Shaping an antibody Fv against a CdiI immunity protein domain

A tryptophan stands near the end of a helix, just before the chain runs through a loop into a short strand. That stretch, an acidic loop and neighbouring helices form the binding site on the target, a CdiI immunity protein domain-containing protein from Pseudomonadota. All structures and binding changes here come from a computational model that judges predicted interfaces; nothing is measured.

Target sequence: MMVPNTPLVFKRMCQNFGPDLGEFVSSWEDLSLLALHNLEISEARSLAPFIEDLLSGRYSDEDLKEFWWTMPVTTVFDSGNEVRRLLQQIREALTQPPYAEKR

Starting Fv: VH: EVQLVESGGGLVQPGGSLRLSCAASGFTIDRYEMHWVRQAPGKGLEWVASIIPRTDTTSYADSVKGRFTISADTSKNTAYLQMNSLRAEDTAVYYCARTLRSVSLETKTFIIRLYWGQGTLVTVSS VL: DIQMTQSPSSLSASVGDRVTITCRASQSKFTSLAWYQQKPGKAPKLLIYSASKLQSGVPSRFSGSRSGTDFTLTISSLQPEDFATYYCQQYDLNTQLYTFGQGTKVEIK

Binder residues carry H: or L: for the heavy or light chain, and target residues have no prefix. Numbering is sequential along each chain, without an antibody scheme. Each step applies swaps to the template, the best design so far.

At the outset, the third heavy-chain loop pairs its backbone with target strand residue V76 and with D78. H:R31 rests on the tryptophan, W69, while the light chain meets the loop around P19.

If the binder is given H:S102K+L:L93F, it is predicted to bind the target worse. The lysine keeps the serine's contact with V76 and adds a salt bridge to D78. The phenylalanine, however, touches G22 without reaching L21 as the leucine does, and L:Q96 loses its hydrogen bond to the P19 backbone. The new charge pair apparently cannot repay these losses.

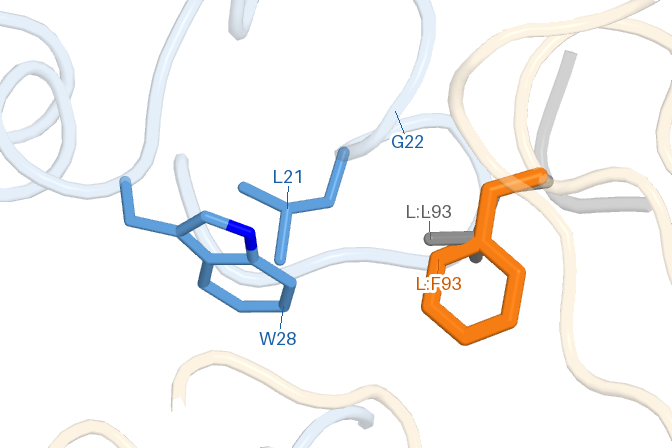
L:L93F near target L21, G22 and W28, with the old side chain gray, the new one orange and target residues blue. These views use one predicted model apiece and draw its polar contacts as dashes; the text goes by what most predictions agree on, which may be fewer bonds.

The model says H:R54P+H:L100G greatly weakens the interface. Proline cannot donate arginine's hydrogen bond to the M71 backbone and only grazes W69. Glycine gives up the leucine's packing on W69 and V76. The binder docks differently, perhaps because two neighbouring supports vanish together.

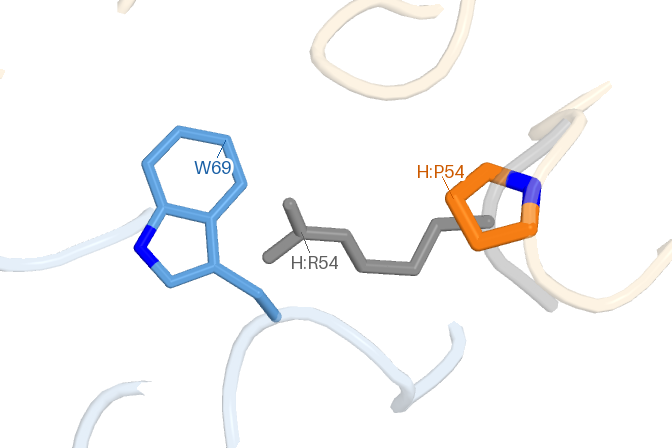
H:R54P beside W69, with the old binder superposed on the new pose.

After H:S102R+L:Y91R, the binder is expected to bind far more loosely. Both arginines find acidic partners: H:R102 pairs with D78, and L:R91, replacing a tyrosine that skims P19, pairs with D20 and bonds to the Q15 backbone. Yet the binder shifts, and H:R31 loses its hydrogen bond to W69. Extra salt bridges need not improve the whole fit.

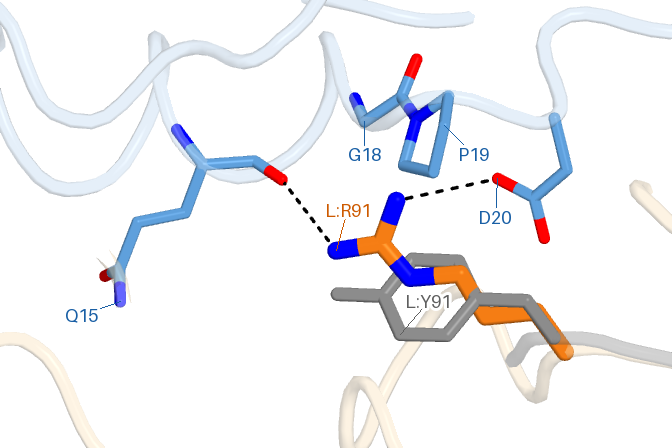
L:Y91R among Q15, G18, P19 and D20, with the old binder overlaid on the new pose.

Per the model, H:R54E+H:L105F probably lowers affinity. Glutamate cannot donate a hydrogen bond to the M71 backbone and finds no lasting partner, although H:R31 takes up that bond. The phenylalanine keeps the leucine's contacts with L31, F77 and E82, trading R85 for W28. Position H:54 seems the likelier culprit, but the pair cannot be separated.

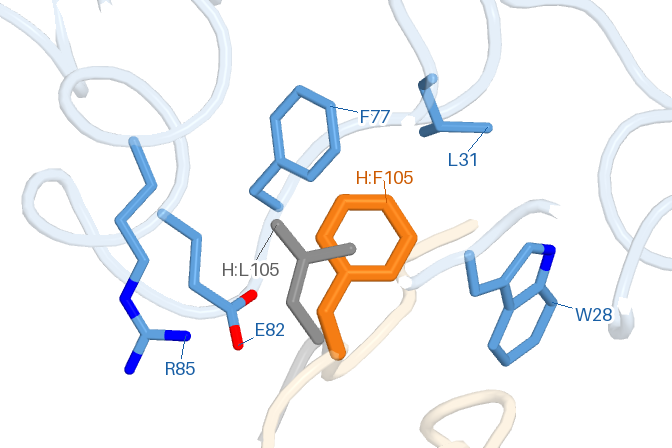
H:L105F amid W28, L31, F77, E82 and R85.

Given H:S102R+H:K108G, the binder is predicted to bind much worse. This time the arginine lies against V76, as the serine does, with no salt bridge. Glycine forfeits the lysine's packing on W28 and its charge pairing with E29, leaving a backbone hydrogen bond to W28. Losing a long side chain matched to its acidic neighbour plausibly contributes.

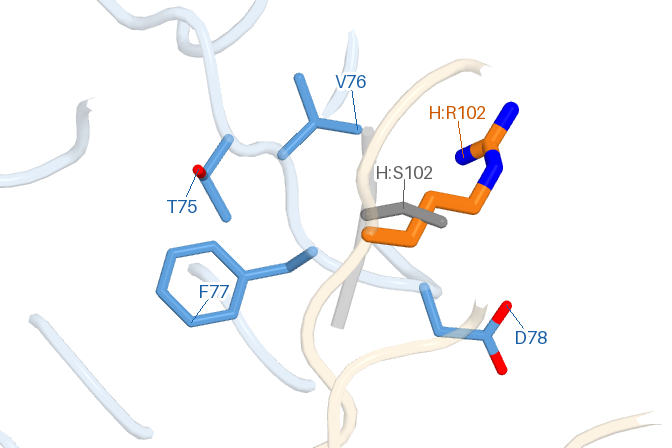
H:S102R alongside T75, V76, F77 and D78.

The model says H:K108D+L:L93G weakens the interface. Aspartate makes hydrogen bonds to S27 and the W28 backbone, but like glycine it cannot pair with E29. Meanwhile L:G93 has no side chain to rest on L21, and L:Q96 again lets go of the P19 backbone. The new polar contacts seem a poor exchange.

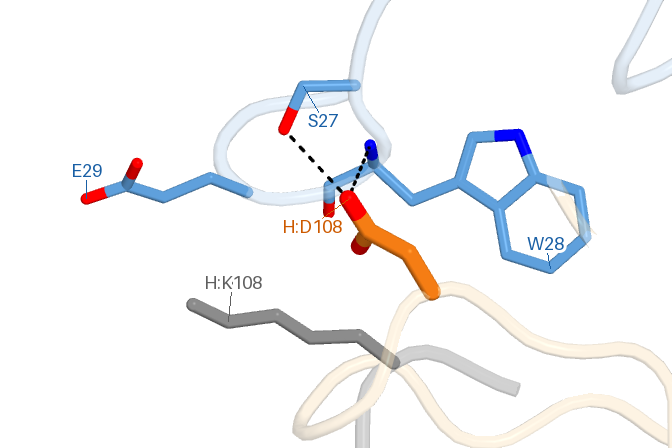
H:K108D next to S27, W28 and E29.

After H:R101Q+H:T107L, the binder is predicted to bind more tightly, and the pair enters the template. The arginine contributes just a backbone pairing with V76. Glutamine keeps this, extends it to T74, packs against P19, D20 and T75, and hydrogen-bonds to T75 and the L21 backbone. Its shorter, neutral side chain appears to fit between loop and strand as the binder settles into a shifted position. H:107 has no lasting target contact either way, so glutamine is the more evident explanation, though it is not tested alone.

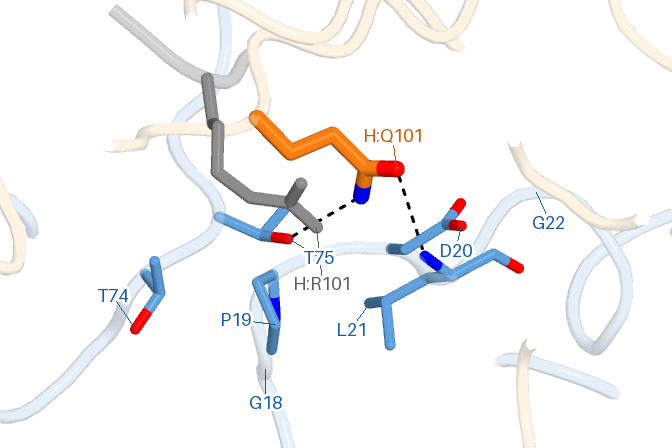
H:R101Q between the G18 to G22 loop and T74 and T75.

Per the model, H:E106K+L:Y49N probably lowers affinity sharply, and no reliable docking emerges. In the template, H:E106 bonds to N81 and, through its backbone, to E82, while L:Y49 packs on D20. Lysine might seem a better neighbour for E82, but any such benefit fails to show when the N81 partner and the tyrosine ring are removed together.

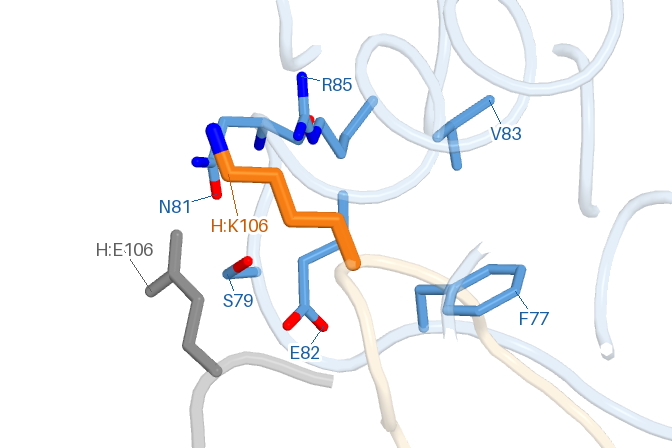
H:E106K near N81, E82 and R85, with the variant superposed on the template's pose.

With L:Y49F+L:A51F, the binder is expected to bind far worse. The tyrosine's contact with D20 disappears, as does the alanine's light touch on E23, and neither phenylalanine engages the target steadily. The binder moves, loosening its hold on P72 and T74. Greasy rings may be a poor match for this acidic edge.

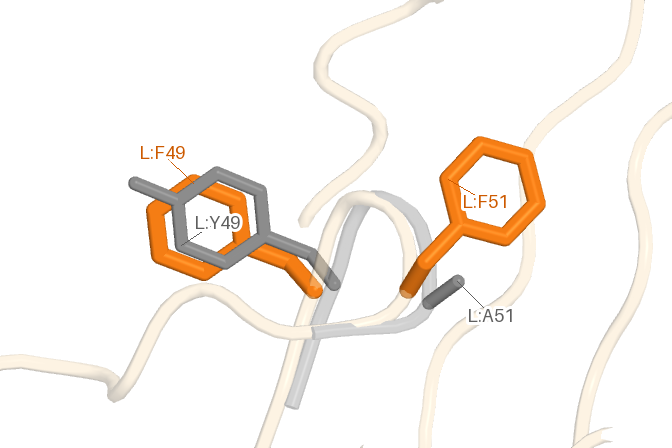
L:Y49F+L:A51F, with the old binder overlaid on the new pose and no target residue near enough to draw.

The model says H:R31Y+H:I52T severely weakens the interface and cannot place the binder with confidence. In the template, H:R31 lies on W69 and forms a salt bridge with E66, while H:I52 packs on P72. Tyrosine lacks the charge, and threonine offers the proline less nonpolar surface; either could matter.

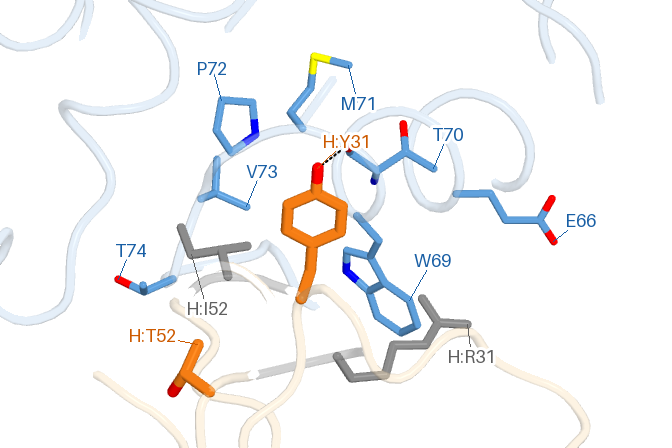
H:R31Y+H:I52T by E66, W69, P72 and T74.

After H:R31I+H:S104P, the binder is predicted to bind much more loosely, again without a dependable pose. Isoleucine cannot pair with E66 as the arginine does. Proline removes the serine's capacity to hydrogen-bond to E82 and may also constrain the backbone just beside the strand pairing.

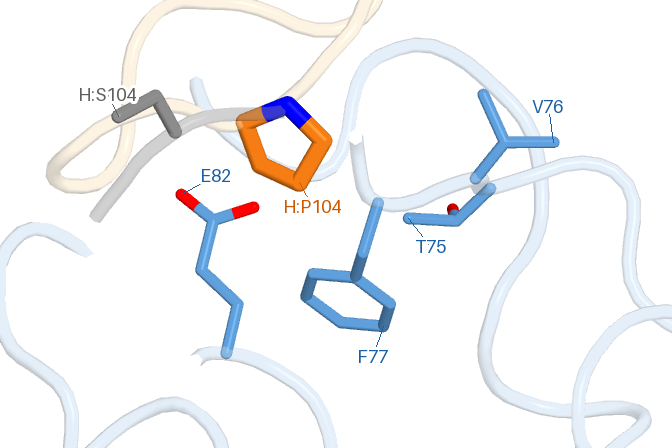
H:S104P near T75, V76, F77 and E82.

Per the model, L:F30W+L:L33F probably boosts affinity, and both swaps join the template. Tryptophan keeps the phenylalanine's packing on L34 and H37 and also reaches F24, so the broader ring seems to cover this largely nonpolar patch better. L:F33 only brushes D20 and E23, where the leucine brushes D20, and L:A51 now packs on E23. The gain belongs to the pair.

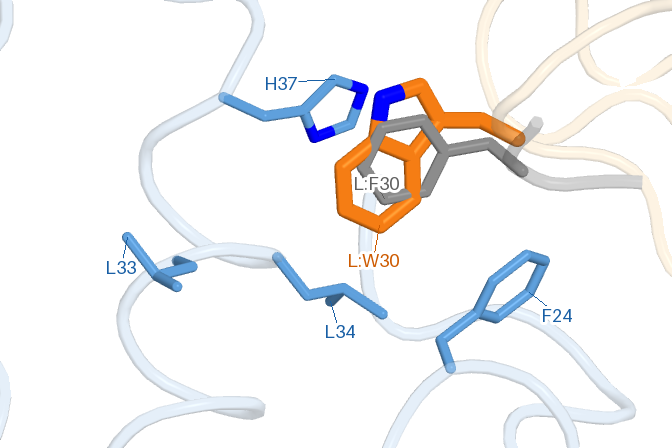
L:F30W against target F24, L33, L34 and H37.

If the binder receives H:Q101E+H:S102R, it is expected to bind far worse. Glutamate still packs on P19, D20 and T75, but the bonds to L21 and T75 and the backbone pairing with T74 and V76 are gone; it bonds to the D20 backbone instead. Similar shape apparently cannot replace a neutral, hydrogen-donating amide. H:R102 loses even the serine's faint contact with V76 and D78.

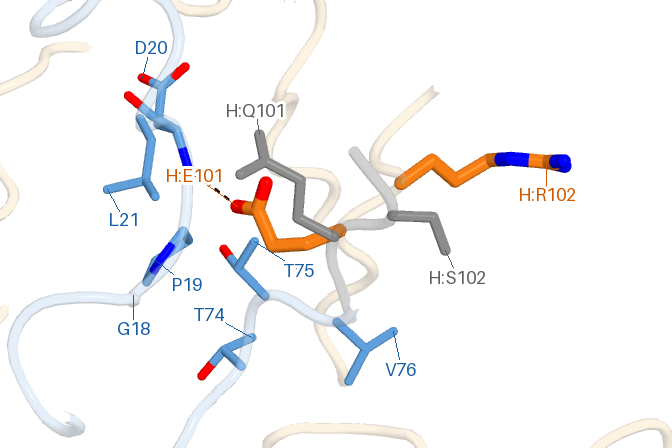
H:Q101E+H:S102R near P19, D20, L21, T74, T75 and V76.

The model says H:I52R+L:L93H greatly weakens the interface. Arginine abandons the isoleucine's packing on P72, and nearby bonds from H:E33 to T74 and from H:R54 to M71 are lost. Histidine bonds to the P19 backbone but leaves F24 and L34, where the leucine sits in this template. Both surfaces seem to prefer a compact nonpolar partner.

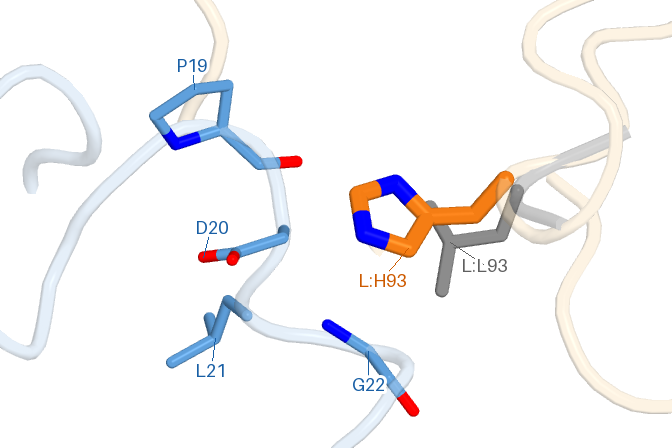
L:L93H beside P19, D20, L21 and G22, with the old binder superposed on the new pose.

After H:T99Y+L:S32T, the binder is predicted to bind about as before, and the template stays unchanged. Tyrosine turns slight contact with P19 and T74 into packing and adds a hydrogen bond to the P19 backbone. Threonine lies on D20 and F24 just as serine does. H:I112 loses contact with D20, which may offset the gain.

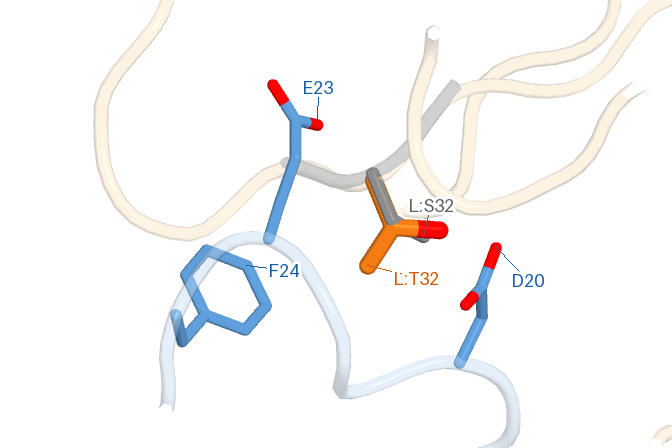
L:S32T next to D20, E23 and F24.

Per the model, H:V103L+L:N94K probably lowers affinity steeply, leaving the docking unresolved. In the template, H:V103 packs on T75 and F77 while its backbone pairs with V76 and D78, and L:N94 hydrogen-bonds to H37 and N38. Leucine is less suited to a strand than valine, and lysine may overshoot the asparagine's partners.

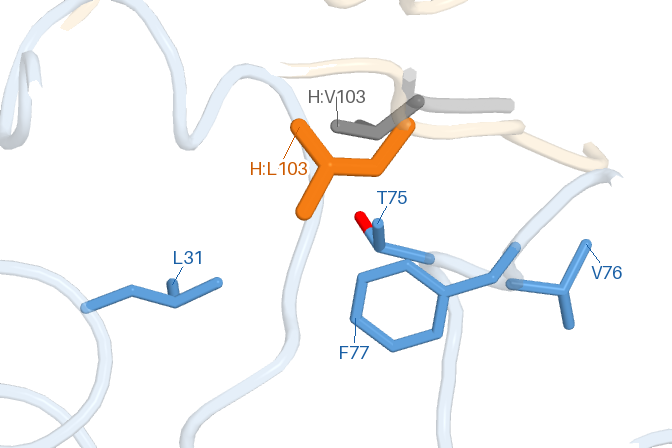
H:V103L among L31, T75, V76 and F77.

Given H:R31F+L:T31K, the binder is expected to bind much worse, and the model finds no convincing placement. The arginine rests on W69 in the template, while the threonine only skims E23 and F24. These contacts do not explain so large a drop. Still, tyrosine, isoleucine and phenylalanine at H:31 all accompany a lost pose, hinting that hydrophobic bulk cannot stand in for arginine.

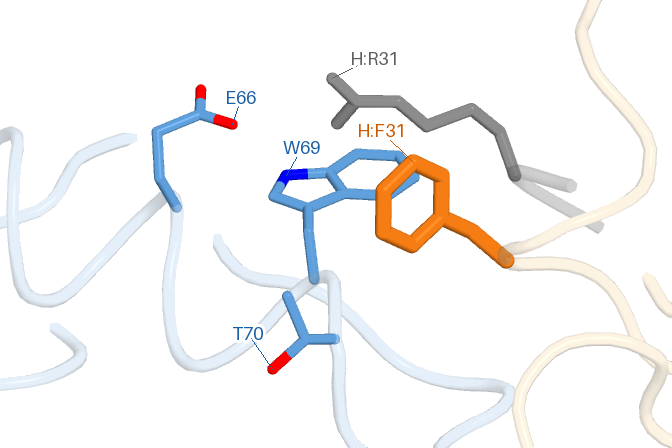
H:R31F near E66, W69 and T70, with the variant overlaid on the template's pose.

The model says H:E33L+H:Q101A weakens the interface greatly. Leucine keeps the glutamate's packing on T74 but cannot hydrogen-bond to it. Alanine surrenders the glutamine's network across loop and strand, retaining only faint contact with T74, T75 and V76. H:L100 also comes away from W69 and T74, suggesting that these polar links hold their neighbours in place.

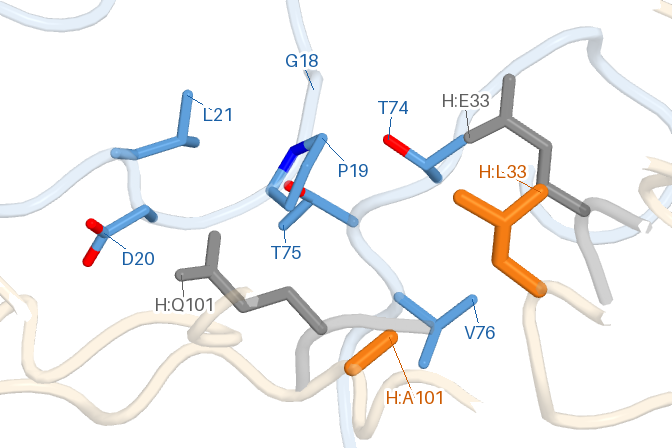
H:Q101A+H:E33L near P19, D20, L21, T74, T75 and V76.

The best design overall carries H:R101Q+H:T107L and L:F30W+L:L33F. It is predicted to bind far better than the starting Fv, and its interface is modelled with confidence.

Final Fv: VH: EVQLVESGGGLVQPGGSLRLSCAASGFTIDRYEMHWVRQAPGKGLEWVASIIPRTDTTSYADSVKGRFTISADTSKNTAYLQMNSLRAEDTAVYYCARTLQSVSLELKTFIIRLYWGQGTLVTVSS VL: DIQMTQSPSSLSASVGDRVTITCRASQSKWTSFAWYQQKPGKAPKLLIYSASKLQSGVPSRFSGSRSGTDFTLTISSLQPEDFATYYCQQYDLNTQLYTFGQGTKVEIK

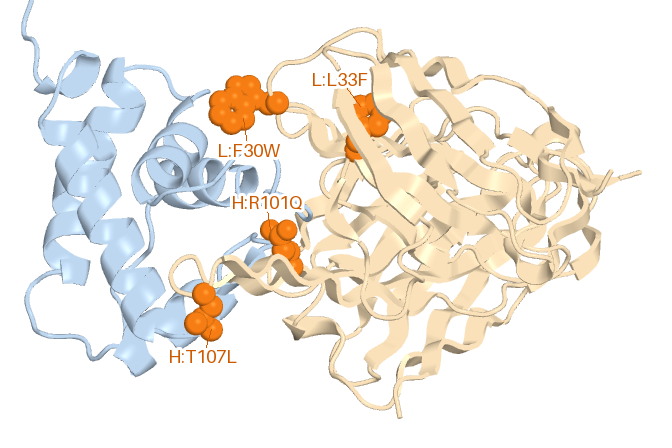
The whole final complex, with the target pale blue, the binder pale orange and side chains that differ from the start shown as orange spheres.

Because every step changes two residues, preferences at single positions remain inferences. The predictions favor a binder that pairs its backbone with target residues T74 to D78, using a neutral amide at H:101 to link that stretch to the P19 loop and valine at H:103 to lie on T75 and F77. They favor nonpolar cover from a broad ring at L:30 and leucine at L:93 over F24 and L34, isoleucine at H:52 on P72, and leucines at H:100 and H:105 against W69 and W28 respectively.

Around this core, the predictions favor arginine at H:31 beside W69 and at H:54 to bond with the M71 backbone. Hydrogen-bonding side chains suit H:33 for T74, H:104 for E82, H:106 for N81 and L:94 for H37 and N38, and tyrosine suits L:49 beside D20. The changes to avoid are stripping contact residues down to glycine or alanine, putting a charge at H:101, and adding basic side chains merely because the target is acidic. Every design with lysine or arginine at H:102 is predicted to bind worse, even when it forms a salt bridge.